Redesigning a nanobody against an ArsR family regulator

The target is an ArsR family transcriptional regulator from unclassified Candidatus Bathyarchaeota, or possibly one domain of it: MNPMNDRLIPITIIETLQRSGALEFDSLYKAVSKFHGELDERLFEDYIMDLEIRGLIRVYNMARGKRRVELVK

The starting binder is a 119-residue nanobody: EVQLVESGGGLVQAGGSLRLSCAASGFTVSSYNMGWYRQAPGKQRVVVASIFSDGVISYANSVKGRFTISRDNAKNTVYLQMNSLKPEDTAVYYCARFDIGPGSILTSWGQGTQVTVSS

Predicted starting complex, target first:
Amino acid sequence: MNPMNDRLIPITIIETLQRSGALEFDSLYKAVSKFHGELDERLFEDYIMDLEIRGLIRVYNMARGKRRVELVK
Amino acid sequence: EVQLVESGGGLVQAGGSLRLSCAASGFTVSSYNMGWYRQAPGKQRVVVASIFSDGVISYANSVKGRFTISRDNAKNTVYLQMNSLKPEDTAVYYCARFDIGPGSILTSWGQGTQVTVSS
């Protein structure tokens, strides 16, 4: 059980999107995981959902089940 | 004027320890999110430890159990105790005040202090 306790992960998500612009979900996940070590994808999903609910990022559905993530401007 | 002055870097053998200090002026450290970032040669500056304004502490996985962030509110100073140092910890370490805003993180930086860990 991995509750959403790591407050650095949202910071890394936002900073990665600031640096790189919008990214496909799996690309963002890999980039964030590179700096935080192995990160459970379900937990990463929870962080993404929380940021979207807070209005800080937007997630777009794309073809073939892919998703795109970008900062709300 | 916001100022952050890092000190305590240096050359140390692997397995050794260093304590970094960040003297802040122009604001109260306990009222803001404070953190330590590091930048290794040829790499992006990344956050490794934070102490948030509500007192919550978080670490990057690569430093958990080895690094400890703390603050001394009376001295308006943030510390990073670094133990069990490894060559991959070699970097310039920056003290930062950061604020999470709409679509961005706004960061004020110090000048940095070099940490070099020899094998």

The site is mostly helical, mixing the target's nonpolar Leu8, Pro10, Ile11, Ile14, Phe35 and Leu56 with polar residues such as Arg7, Glu15, Gln18 and Arg19. Every structure and binding verdict here is computed rather than measured. Numbering is sequential along each chain. The starting design, which has no reliable modelled pose, is the current lead as we begin.

1. Is the D54E/I100F/S104T mutant a weaker or stronger partner for the target? Prediction: weaker, it appears. The swaps lengthen an acid in the binder's CDR2 loop and add an aromatic ring and a methyl group to CDR3. Neither design has a dependable pose, so contacts cannot explain the loss.

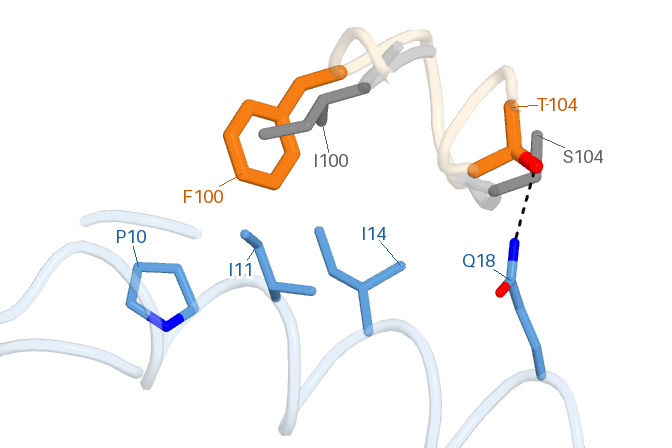
I100F/S104T is shown with target Pro10, Ile11, Ile14 and Gln18, old side chains in gray, new ones in orange and target residues in blue. The close-ups each come from a single predicted structure, whose polar contacts are dashed; the discussion ignores those that don't recur across predictions.

2. Is F52M/G103V/I105E harmful or helpful to the complex? Prediction: harmful. CDR2 trades a ring for flexible methionine, while CDR3 loses a pliable glycine and gains a negative charge. The binder's placement remains uncertain, and the starting design stays.

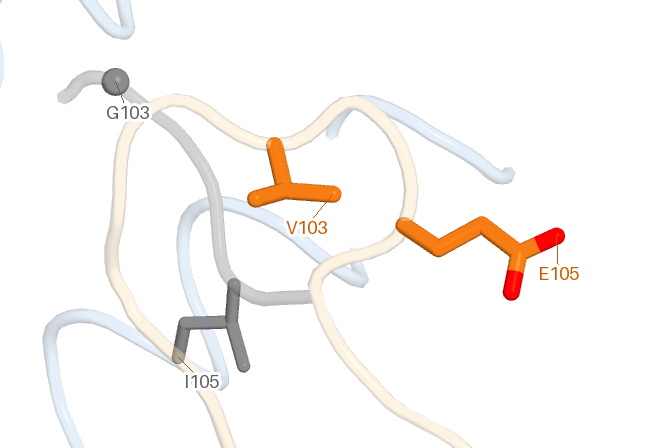
G103V/I105E is shown with the old binder laid onto the new pose.

3. Is the effect of F52Y/I100N/I105L on affinity positive, negative, or null? Prediction: negative. The CDR2 ring gains a hydroxyl, and two CDR3 isoleucines become a polar amide and a differently branched hydrocarbon. No trustworthy pose shows which swap matters.

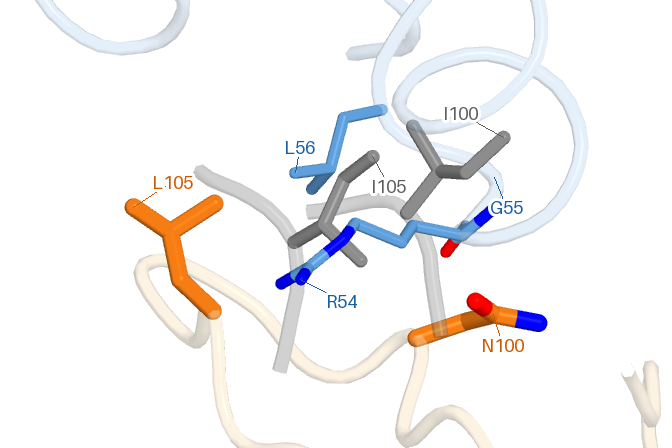
I100N/I105L appears with target Arg54, Gly55 and Leu56, the old binder overlaid on the new pose.

4. Does S50R/D54N/I105L make a weaker or stronger partner? Prediction: weaker, it appears. Adding arginine and removing an acid makes CDR2 more positive, while the CDR3 swap is conservative. Without a settled pose, we cannot blame any particular charge clash.

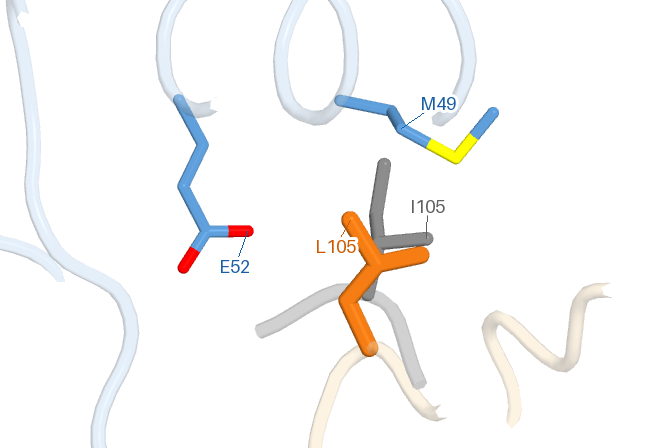
I105L appears with the target's Met49 and Glu52, the old binder overlaid on the new pose.

5. Does S58W/S104V/I105N harm or help the complex? Prediction: it harms it. Serines in CDR2 and CDR3 become larger and more hydrophobic, while binder position 105 turns polar. What they touch is unresolved.

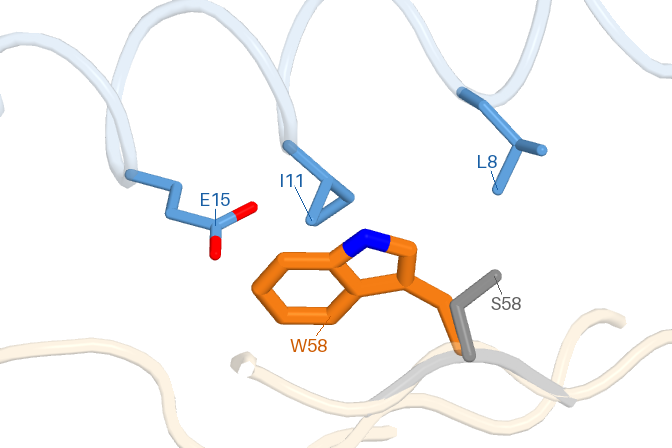
S58W is shown with target Leu8, Ile11 and Glu15, the old binder laid onto the new pose.

6. Is the effect of F52Y/D54S/I105W on affinity positive, negative, or null? Prediction: negative. CDR2 gains two hydroxyls and loses a charge, and CDR3 takes on a bulky indole. The added bulk brings no clear binding mode.

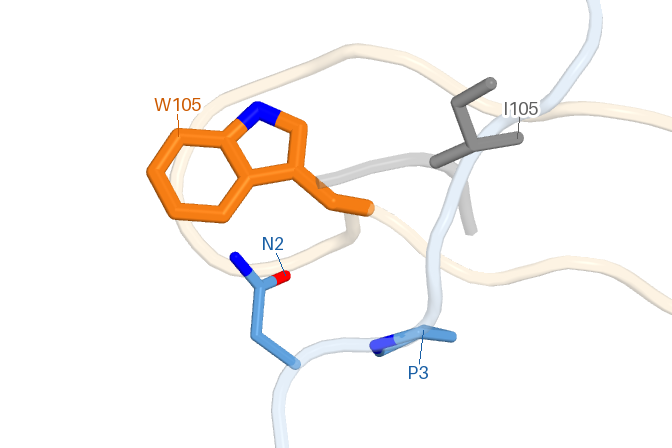
I105W appears with target Asn2 and Pro3, the old binder superimposed on the new pose.

7. Is the F52W/G103F/S104M mutant a weaker or stronger partner? Prediction: weaker, it appears. All three swaps add nonpolar surface to CDR2 or CDR3. Such surface generally pays only when snugly buried, and no such fit is established here.

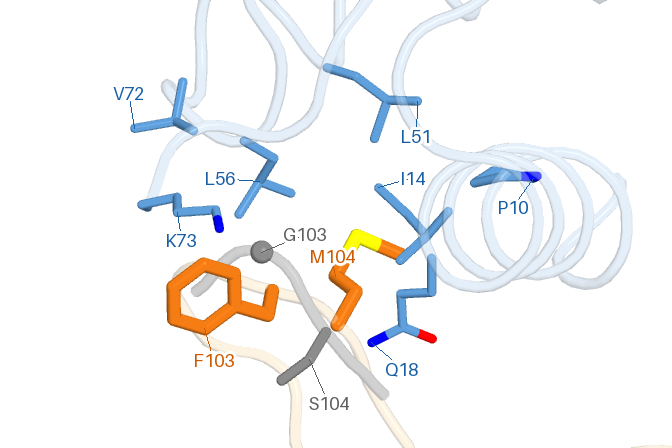
G103F/S104M is shown with target residues including Ile14, Gln18, Leu56 and Val72.

8. Is F98Y/I100Y/P102V harmful or helpful to the complex? Prediction: harmful. CDR3 gains two tyrosines and loses the backbone restraint of proline. The pose is too doubtful to tie the result to either change.

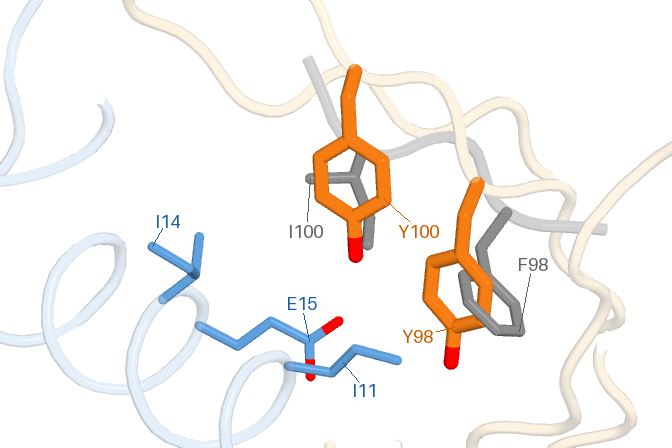
F98Y/I100Y appears with target Ile11, Ile14 and Glu15.

9. Does S30G/I57P/P102G have a positive, negative, or null effect on affinity? Prediction: negative. Glycines should loosen CDR1 and CDR3, while proline restricts CDR2. Loop shape may suffer, though no reliable contacts support that inference.

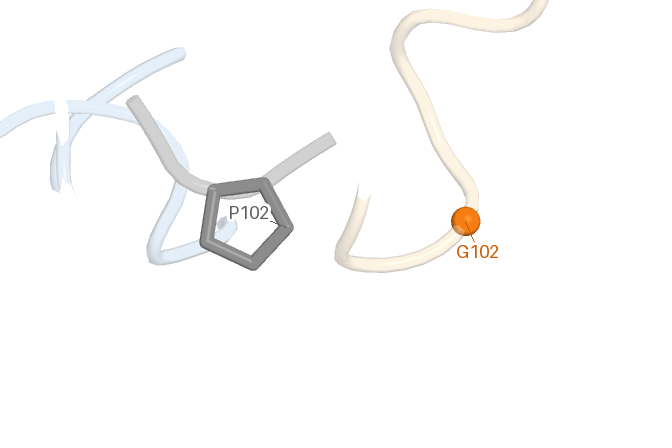
P102G is shown with the old binder laid onto the new pose.

10. Does I57P/G101V/P102G make a weaker or stronger partner? Prediction: weaker, it appears. Proline again enters CDR2, and a CDR3 glycine effectively moves one place along. The model still cannot place the binder with confidence.

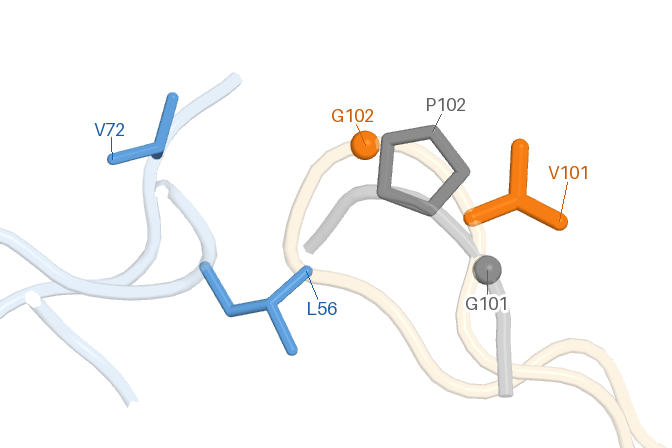
G101V/P102G appears with target Leu56 and Val72.

11. Is D54E/I100W/I105L harmful or helpful to the complex? Prediction: harmful. A large indole enters CDR3 alongside conservative swaps in CDR2 and CDR3. Its contacts are uncertain, and the starting design remains the current lead.

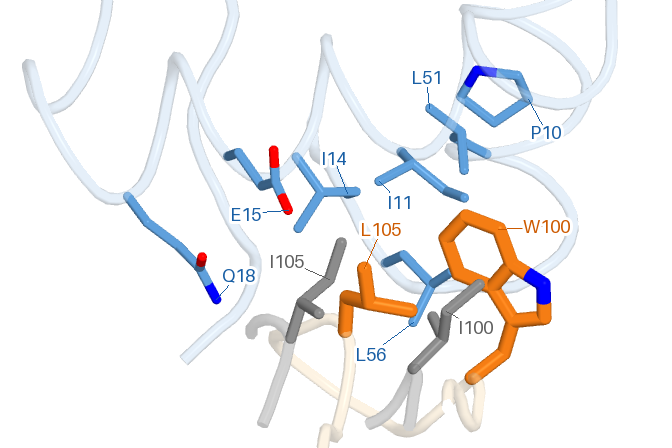
I100W/I105L is shown with target residues including Pro10, Ile11, Ile14, Gln18 and Leu56.

12. Is the effect of F52E/I100W/T107Y on affinity positive, negative, or null? Prediction: strongly positive. A defined pose emerges where there was none. In CDR2, Glu52 lies against target Arg7 and forms a salt bridge, which phenylalanine cannot do. In CDR3, Trp100 covers the target's nonpolar Pro10, Ile11 and Leu56, while Tyr107, with a longer reach than threonine, rests against target Glu15 and hydrogen-bonds to it. Trp100 also appears in the losing mutant 11, so its value probably depends on the accompanying swaps. None earns sole credit, and all three are carried forward.

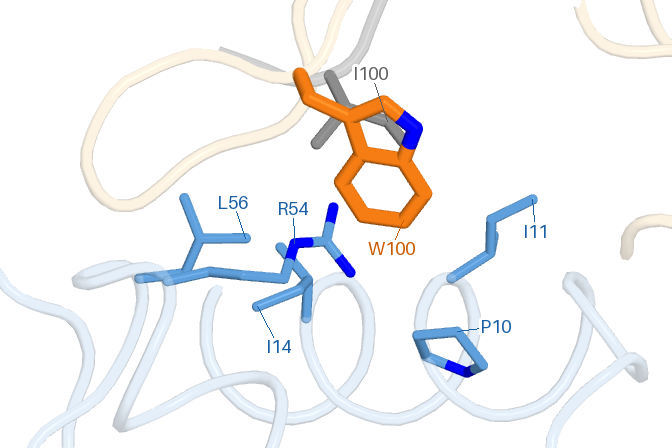
I100W appears with target Pro10, Ile11, Ile14, Arg54 and Leu56.

13. Is the V56I/I57A/G101E mutant a weaker or stronger partner than the current lead? Prediction: stronger, it appears. In CDR2, Ile56 leans on target Arg7 as valine did, and position 57 has no lasting target contact before or after. In CDR3, Glu101 only grazes target Leu56, like the glycine it replaces. Elsewhere, the binder's framework residues Val47 and Ala60 now meet target Phe35, so the benefit may come indirectly through better seating. All three swaps are kept.

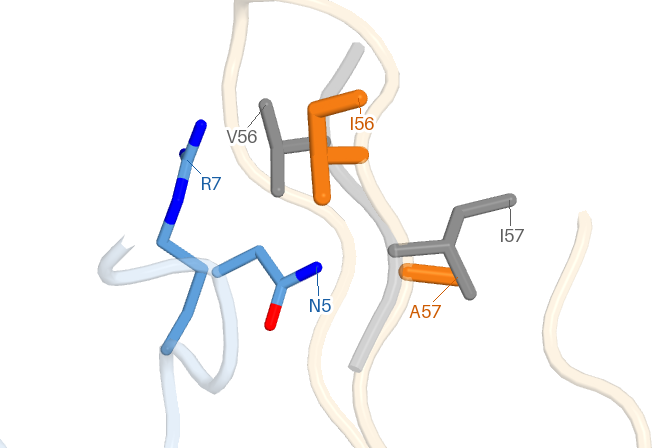
V56I/I57A is shown with target Asn5 and Arg7.

14. Is S50Y/E52D/S104I harmful or helpful to the complex? Prediction: very harmful. In CDR2, Tyr50 presses on target Arg7 and Ile11, which serine only brushed, and the shorter Asp52 keeps the salt bridge. CDR3's Ile104, like serine, hardly reaches the target. Binder Val46 loses its packing against target Phe35, as does binder Ser58 against target Arg7. Binder Asn61 trades its hydrogen bond to target His36 for packing, while binder Ile105 gains a backbone hydrogen bond to target Gln18. The larger ring or shorter acid may shift the fit, but their effects cannot be separated. The current lead stands.

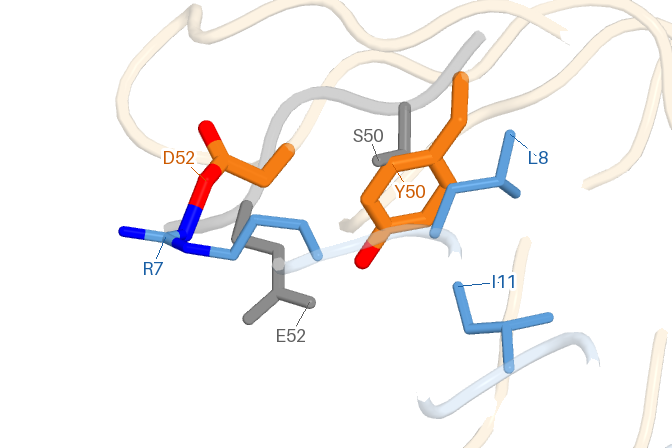
S50Y/E52D appears with target Arg7, Leu8 and Ile11.

15. Is the effect of S30I/Y59F/S104N on affinity positive, negative, or null? Prediction: positive. The swapped residues explain little. CDR1 position 30 has no steady target contact either way, CDR2's Phe59 skims target Leu8 as tyrosine did, and CDR3's Asn104 gives up serine's faint contact with target Ile14 and Gln18. Elsewhere, binder Val47, Trp100 and Pro102 gain packing against target Ile11, Ile14 and Gly55 respectively, while binder Ile105 leaves target Ile11. This suggests a better nonpolar fit, and the mutant becomes the current lead.

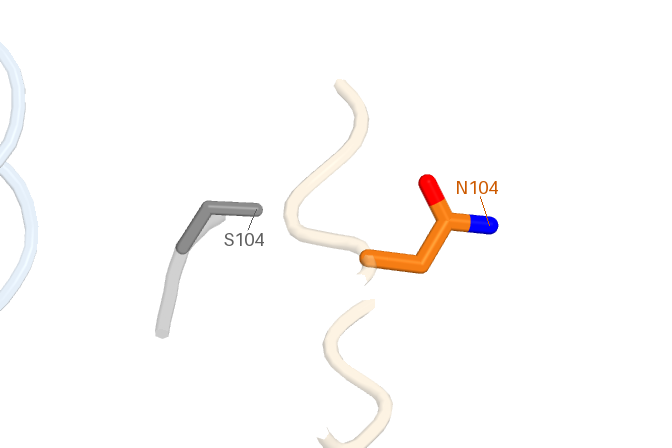
S104N is shown with the old binder laid onto the new pose.

16. Does E52Q/E101S/P102M make a weaker or stronger partner? Prediction: much weaker, it appears. CDR2's Gln52 still lies against target Arg7, but its neutral amide offers a hydrogen bond in place of the salt bridge. In CDR3, Ser101 grazes target Leu56 as glutamate did, and Met102 exchanges proline's packing against target Gly55 for glancing contact with Gly55, Leu56 and Val72. Binder Tyr107 also loses its packing against target Glu15. New contacts do not compensate: binder Asn61 rests on target His36, binder Lys64 salt-bridges target Asp6, and binder Asn104 hydrogen-bonds to target Gln18. Lost charge pairing and loop rigidity are plausible causes, though neither is isolated. The swaps are dropped.

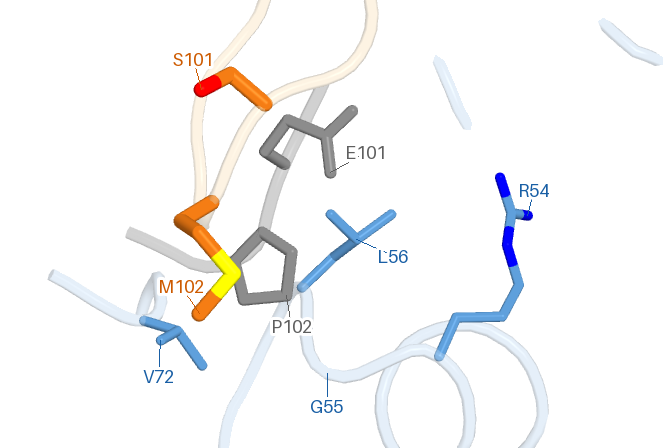
E101S/P102M appears with target Arg54, Gly55, Leu56 and Val72.

The best design is mutant 15, carrying S30I/F52E/V56I/I57A/Y59F/I100W/G101E/S104N/T107Y. Its modelled interface is confident, and it is predicted to bind far better than the start.

Its sequence is: EVQLVESGGGLVQAGGSLRLSCAASGFTVISYNMGWYRQAPGKQRVVVASIESDGIASFANSVKGRFTISRDNAKNTVYLQMNSLKPEDTAVYYCARFDWEPGNILYSWGQGTQVTVSS

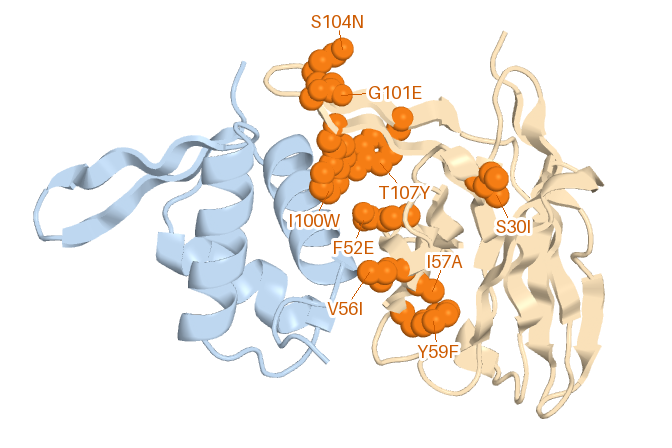
The whole final complex shows the target in pale blue and the binder in pale orange, with side chains that differ from the start as orange spheres.

What does this target want from a binder? The predictions favor a nonpolar center flanked by polar contacts. Binder Trp100 spreads a large ring over target Pro10, Ile11, Ile14 and Leu56, supported by the binder's nonpolar Phe98, Pro102 and Ile105, while binder Gly103 pairs backbones with target Val72. Target Arg7 is met by acids at binder positions 52 and 54, with Ile56 and Ser58 alongside. Target Glu15 takes hydrogen bonds from the binder's Tyr37 and Tyr107. In the binder's framework, the compact nonpolar Val46, Val47 and Ala60 cover target Phe35, and the amides Gln44 and Asn61 hydrogen-bond to target Arg19 and the His36 backbone respectively.

The predictions disfavor bulk at binder positions 50 and 104 combined with a shorter acid at 52, and likewise neutralizing Glu52 while replacing Glu101 and Pro102. Adding large hydrophobic residues to the loops is not enough in itself. Because every mutant changes three positions, these lessons apply to combinations more firmly than to any single swap.